The target is a short chain dehydrogenase from Psychrobacter, or possibly one domain of it: MTQGHRNVIDTVILNAGINDFALLTDQNDDTIEQIMLVNVAYPLQLIKRLLPILIAQPSPSQIISIGSTFGSIGYPGFSAYGASKFALRGASEALGREYADTSVRFRYFAPRATKTTMNKDAVVAMNEALKVKMDSPETVAKALIHFISTKQAHQHLGFPERFFAWLNRLFPNIVGNAIVKDLPTIKQYARKS

The starting design is a 63-residue minibinder: MTLEALLRFFAPAANGPLHAIFRRDGDYYFLSLRPDPDDPDYILATVEDASTGRRERRRIPRR

Here is the predicted structure of the unmutated complex.
């Protein structure tokens, strides 16, 4: 009955996401909707169909959602995107508890700003103006590979982002005041309608 | 479960662009699914073996 198995999937990484860096009044209704569908609804629908397959496998498996530090900190210009990443983080936590009695683990990995084609030129220019460090894709990939080998339920990459995520949870006004000081620069680079 | 079976199982969930990375038998694969822009009853799937760069493209019925 039990067979030696090939084609066993032990890790699934959900890395899809779209973004739009603009103040809310400059965002199209369709863009807001697509952010919620692509970043939250479609991944959850995929997970729904994937779970019975993974639970039935003889080996443990993990589903890793690629998030963002914007899933921990509200940031101007990223209200819809940030909302979607908060939602994904919350879903990962809930599913991890809901399926704790199975062989499937739900984990969340939150890279900081990365120099990829997914980051628009305006975001890169803003981060340079604010002196925000961006990681190379290689650095993020190495951190993700390490995360895959651990048992941590979730990880934020980078010291300033980890500290601000922690601080925002305890003292949101301190983090908010620091971010608001940058608001004129953020508005300079945000897409205008 | 074979890769083709997995892709057919995912197709009904691919109502928009979906990217995933999976590890099967120790090897990493990049998966890209999206609706066929020419026919909404089909999904375009691309699978790339991360170690060899070998790509396979499949057009999969949604149901």
């Amino acid at each position: 009955m039990t067979q030696g198995h090939r084609n066993v999937i032990d890790t699934v990484i959900l890395n899809a996401g779209i973004n739009d860096f603009a103040l809310l009044t400059d965002q199209n209704d369709d863009t807001i909707e697509q952010i919620m569908l692509v970043n939250v609804a479609y991944p959850l629908q995929l997970i729904k169909r994937l779970l019975p397959i993974l639970i039935a496998q003889p080996s443990p498996s993990q589903i890793i959602s690629i998030g963002s530090t914007f899933g921990s900190i509200g940031y101007p210009g990223f209200s819809a995107y940030g909302a979607s990443k908060f939602a994904l983080r919350g879903a990962s936590e809930a599913l991890g508890r809901e399926y704790a009695d199975t062989s499937v683990r739900f984990r969340y990995f939150a890279p900081r700003a990365t120099k990829t084609t997914m980051n628009k030129d305006a975001v890169v220019a803003m981060n340079e103006a604010l002196k925000v460090k961006m990681d190379s894709p290689e650095t993020v990939a190495k951190a993700l590979i390490h995360f895959i080998s651990t048992k941590q339920a979730h990880q934020h990459l980078g010291f300033p982002e980890r500290f601000f995520a922690w601080l925002n949870r305890l003292f949101p006004n301190i983090v908010g005041n620091a971010i608001v000081k940058d608001l004129p620069t953020i508005k300079q680079y945000a897409r205008k309608s | 479960m074979t890769l083709e079976a997995l892709l057919r199982f995912f197709a009904p969930a691919a109502n928009g662009p979906l990217h995933a990375i999976f590890r099967r038998d120790g090897d990493y694969y990049f998966l890209s699914l999206r609706p066929d822009p020419d026919d909404p009853d089909y999904i375009l799937a691309t699978v790339e073996d991360a170690s060899t760069g070998r790509r396979e493209r499949r057009r999969i019925p949604r149901r």

All structures and binding effects here are computed predictions, and none is a measurement.

The binder's first strand pairs with a target strand through backbone hydrogen bonds from I21 and R23. Its first helix sets F9 and F10 against a target helix bearing L46, R49, L50 and I53. Each round alters the parent, the best design so far. Residues belong to the binder unless assigned to the target.

Problem 1. In the first strand, R23 forms a salt bridge with target D10, and R24 touches target N7 and I9. Is predicted binding preserved, improved or reduced following R23V and R24K?

Solution. Greatly reduced, so the parent stays. The variant has no reliable placement. Valine cannot form the salt bridge, a plausible cause, though R24K may contribute.

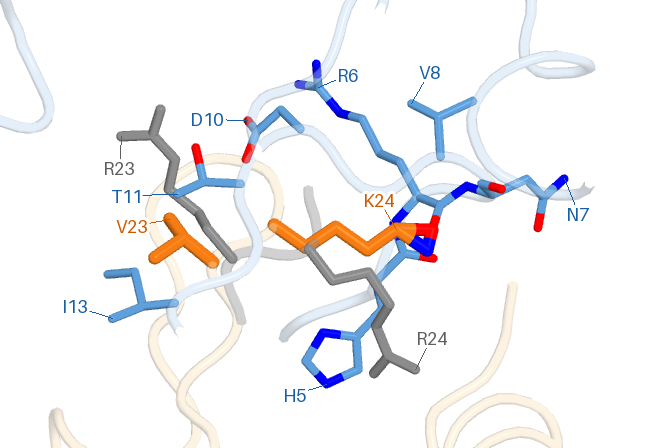
R23V and R24K near target N7, D10 and T11, with old side chains gray, new ones orange and target residues blue. Dashes in these pictures mark polar contacts in a single prediction; a bond that most other predictions lack is treated as absent in the text.

Problem 2. Helix residue P12 grazes target R49, and terminal R63 makes no lasting contact. Where does the P12N/R63Q variant stand relative to the parent in predicted binding?

Solution. Ahead, and it becomes the parent. Neither new residue holds a contact, but F9 replaces F10 against target L50, A13 moves to target R49, and R24 hydrogen-bonds to target N7. Removing proline may relax the helix, although the contacts give no direct explanation.

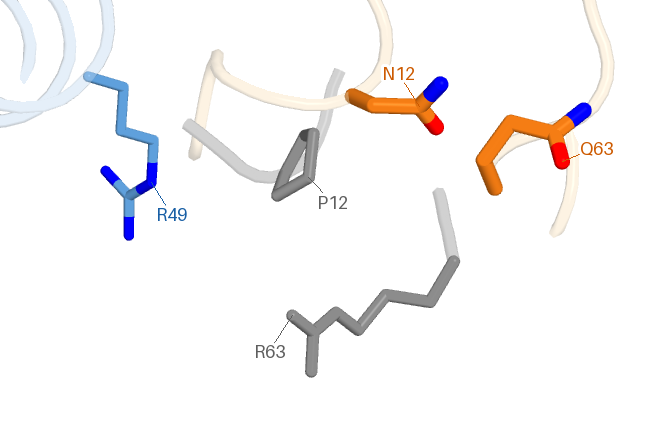
P12N and R63Q, shown with target R49.

Problem 3. N-terminal M1 touches target N7 and I53, while second-strand Y28 brushes target I148. Does M1Y with Y28W gain or lose predicted affinity?

Solution. Neither; it is roughly conserved, and the parent stays. Y1 keeps methionine's contacts, and the larger W28 reaches target T11, I13 and I148. The added contact brings no evident net benefit.

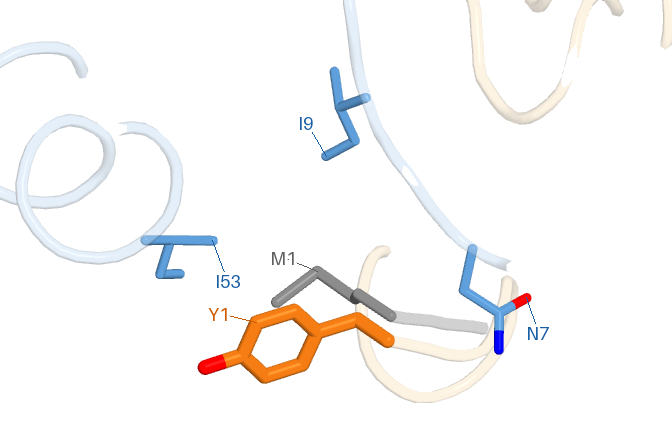
M1Y with target N7, I9 and I53.

Problem 4. Helix residue F9 rests against target R49, L50 and I53, and strand residue F22 against target V12. Up, down or flat: how do F9A and F22H affect modelled binding?

Solution. Far down, with no dependable pose, and both are discarded. Alanine removes a ring and histidine makes another more polar, so lost hydrophobic contact is the likely reason.

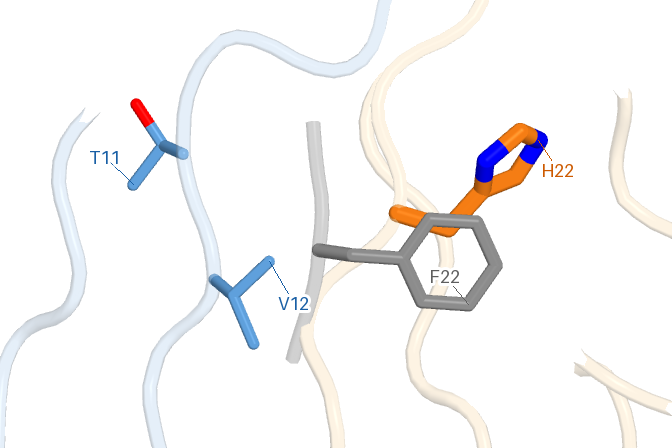
F22H with target T11 and V12.

Problem 5. Helix residue L6 touches target I9. Loop residue D25 lies along target R6 and N7 and hydrogen-bonds to the backbone of target N7 and V8. Is L6E with D25R a predicted improvement?

Solution. No, it is on par, and the parent stays. E6 still touches target I9, and R25 keeps the backbone pairing with target V8. That bond needs no particular side chain, which may explain why charge reversal is tolerated.

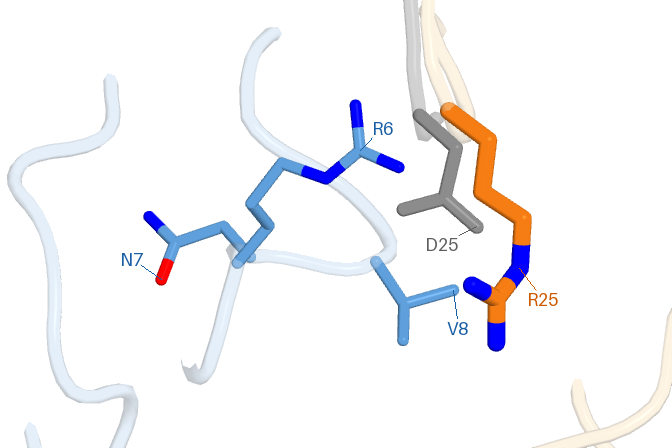
D25R with target R6, N7 and V8.

Problem 6. First-strand A20 only skims target I13 and L14, and loop residue S51 has no stable contact. Is computed binding preserved, improved or reduced following A20I and S51A?

Solution. Greatly improved, and both carry forward. I20 reaches target L46, F10 regains target L50, and L18 meets target Y42, while A51 stays uninvolved. Isoleucine suits strands and probably fills a hydrophobic gap, though it is not tested alone.

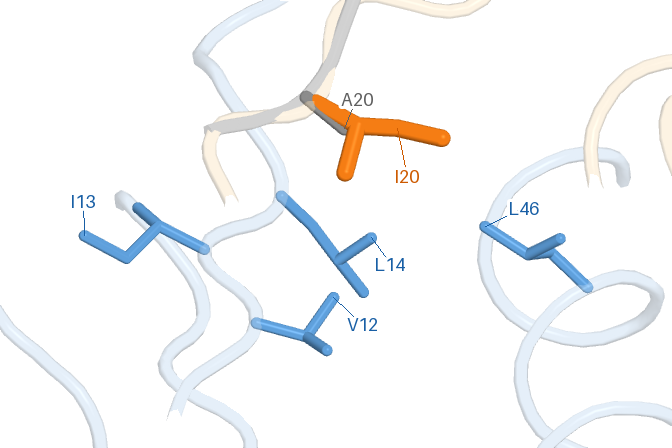
A20I with target V12, I13, L14 and L46.

Problem 7. M1 contacts target N7 and I53, and strand residue R23 pairs its charge with target D10. Where does M1Q with R23N stand against the parent in predicted binding?

Solution. Behind, so neither is kept. Q1 loses its contacts. N23 hydrogen-bonds to target D10 and T11, but a neutral amide may be a poor replacement for a salt bridge.

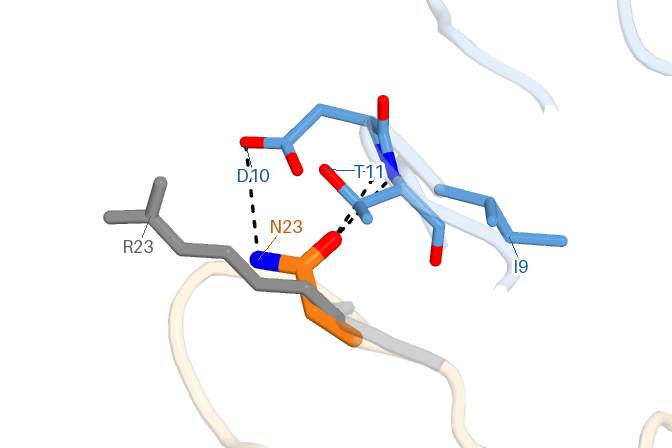
R23N with target I9, D10 and T11.

Problem 8. F9 covers target R49, L50 and I53, and strand residue L18 lies against target Y42, P43 and L46. Does F9W with L18R gain or lose expected affinity?

Solution. It loses heavily, and the parent stays. The binder shifts, with W9 at target N15 and R18 out of steady contact. Extra bulk, or a charge on a nonpolar patch, could each dislodge it.

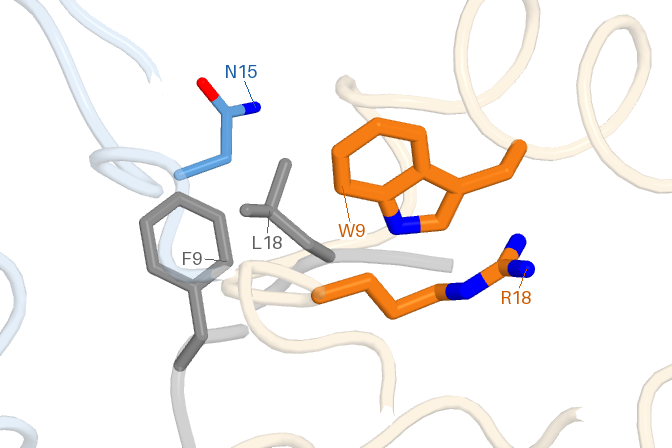
F9W and L18R, shown with target N15.

Problem 9. L6 touches target I9, and strand residue I21 meets target I13 through both backbone and side chain. Up, down or flat: what is predicted for L6I with I21V?

Solution. Down, and neither is kept. Both residues retain their partners, so the contacts do not explain the loss. Valine covers less surface, and isoleucine is less suited to helices than leucine; either might matter.

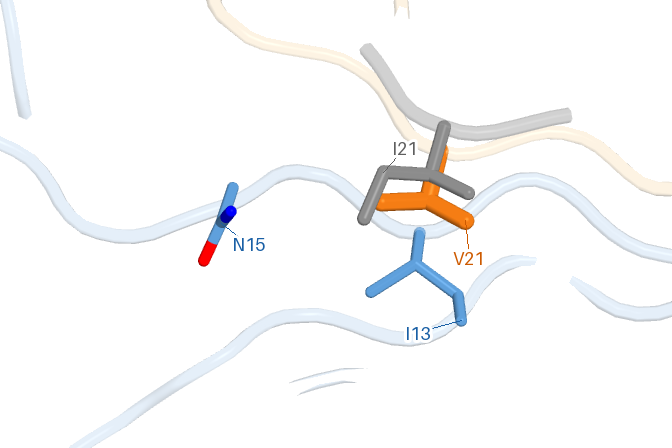
I21V with target I13 and N15.

Problem 10. F9 sits on the target helix, and F22 on target V12. Is F9W with F22L a predicted improvement?

Solution. No, it is a large step backward, and the parent stays. The binder moves, taking W9 to target N15 and I66, and L22 to target I9. Both W9 variants shift, suggesting that tryptophan fits phenylalanine's site poorly.

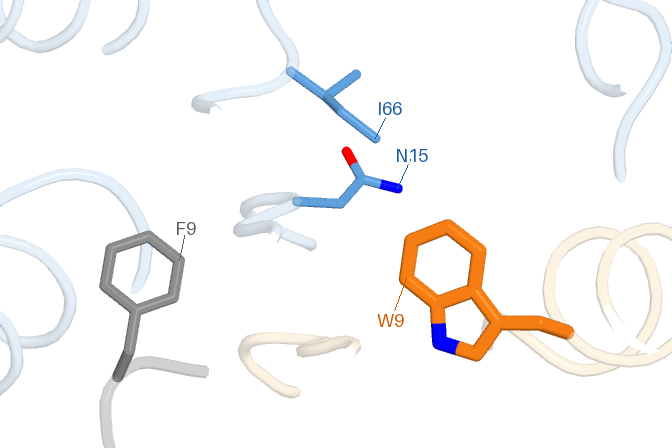
F9W with target N15 and I66.

Problem 11. Strand residue I20 contacts target L46, and D25 holds the target loop from R6 to V8. Is modelled binding preserved, improved or reduced following I20K and D25A?

Solution. Sharply reduced, with no trustworthy pose, so both are dropped. Since position 25 tolerates arginine in round 5, the likelier cause is lysine's charge in a hydrophobic gap.

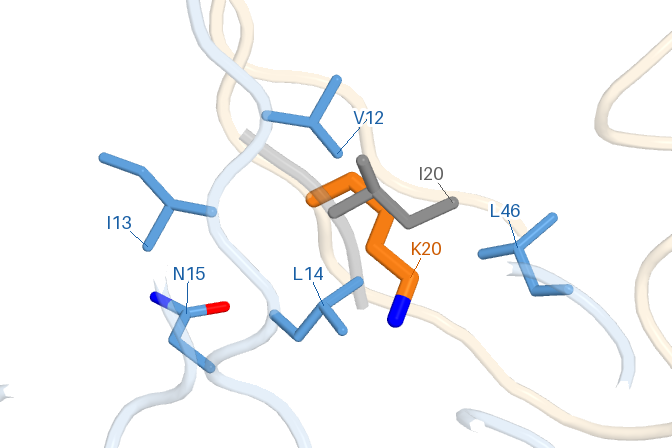
I20K with target V12, I13, L14 and L46.

Problem 12. Helix residue A13 touches target R49, and L18 touches target Y42, P43 and L46. Where does A13R with L18I stand in predicted binding?

Solution. Far behind the parent, which stays. No convincing placement emerges. Arginine may crowd and repel target R49, and isoleucine's different branching may also fit badly.

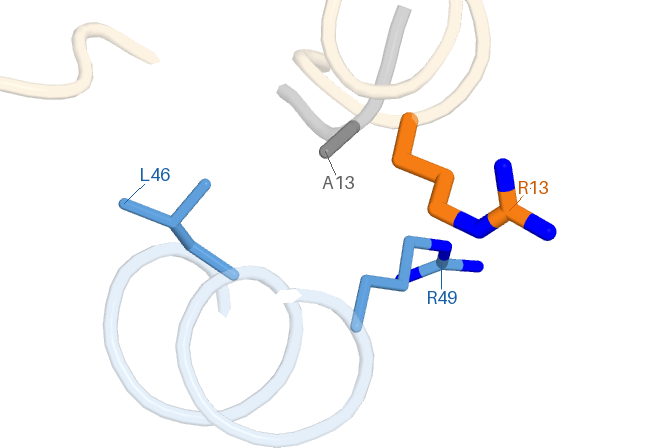
A13R with target L46 and R49.

Problem 13. Loop residue P17 rests on target Y42, and R23 bridges to target D10. Does P17R with R23K gain or lose computed affinity?

Solution. It loses a great deal, and neither is kept. The binder shifts, and R17 bonds to the backbone of target G17. K23 keeps the strand pairing but lacks the salt bridge. Arginine's geometry may matter beyond its charge, as may proline's rigidity.

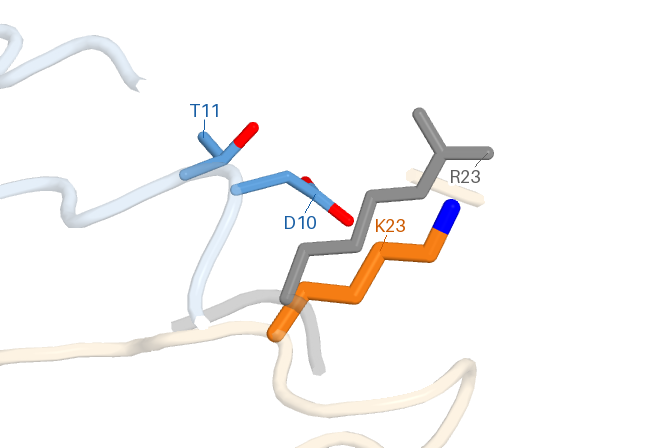
R23K with target D10 and T11.

Problem 14. Strand residue R24 hydrogen-bonds to target N7, and Y28 lightly touches target I148. Up, down or flat: how do R24F and Y28W affect predicted binding?

Solution. Up, giving a new parent. F24 lies against target N7 and V8, and W28 spans target T11, I13 and I148, apparently outweighing some lost hydrogen bonds. Y28W brings no net gain in round 3, which hints at F24 or the combination, but the parent and accompanying substitution differ.

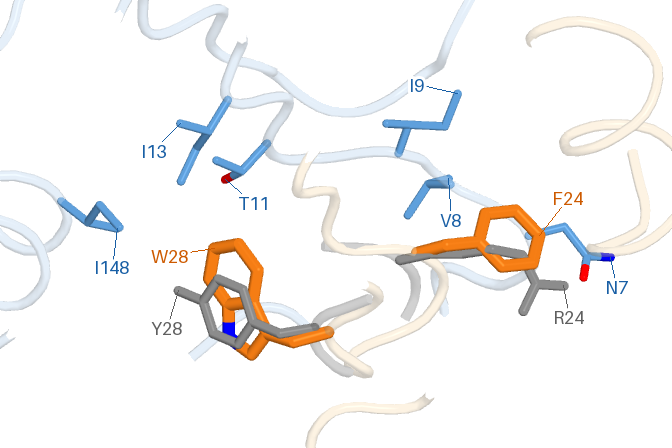
R24F and Y28W with target N7, V8, T11, I13 and I148.

Problem 15. Helix residue F10 contacts target L46 and L50, and I21 pairs with target I13. Is F10Y with I21L a predicted improvement?

Solution. No, it is a major step backward, and the parent stays. L21 keeps its pairing, but the pose changes: Y10 hydrogen-bonds to target T114, and F9 leaves target R49 and L50. A hydroxyl is probably unwelcome against the target leucines.

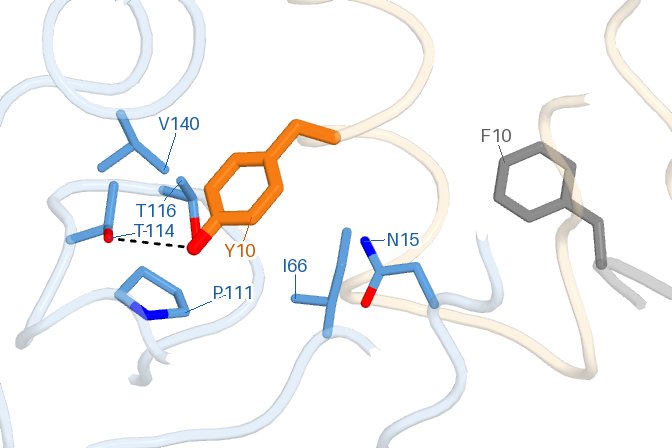
F10Y with target T114, T116 and V140.

The best design comes from round 14 and carries P12N, A20I, R24F, Y28W, S51A and R63Q. It is predicted to bind far better than the start, with a confidently modelled interface: MTLEALLRFFANAANGPLHIIFRFDGDWYFLSLRPDPDDPDYILATVEDAATGRRERRRIPRQ

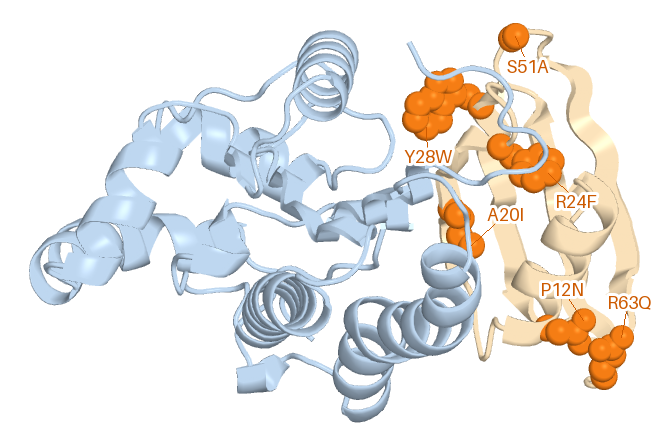
The final complex, with the target pale blue, the binder pale orange and side chains that differ from the start as orange spheres.

The predictions favor a binder strand paired along target D10 to N15, with I21 opposite target I13 and arginine at 23 for target D10. Beside it, they favor a close hydrophobic fit to the target helix from Y42 to I53, using F9, F10, L18 and I20, with a small residue at 13. Aromatic F24 and W28 together suit the interface's edge, while positions 6 and 25 appear more permissive.

The predictions disfavor charges at 13, 18 or 20, resizing F9, adding a hydroxyl to F10, and replacing F22, I21 or R23. Because every substitution is tried with another, these preferences for single positions remain inferences.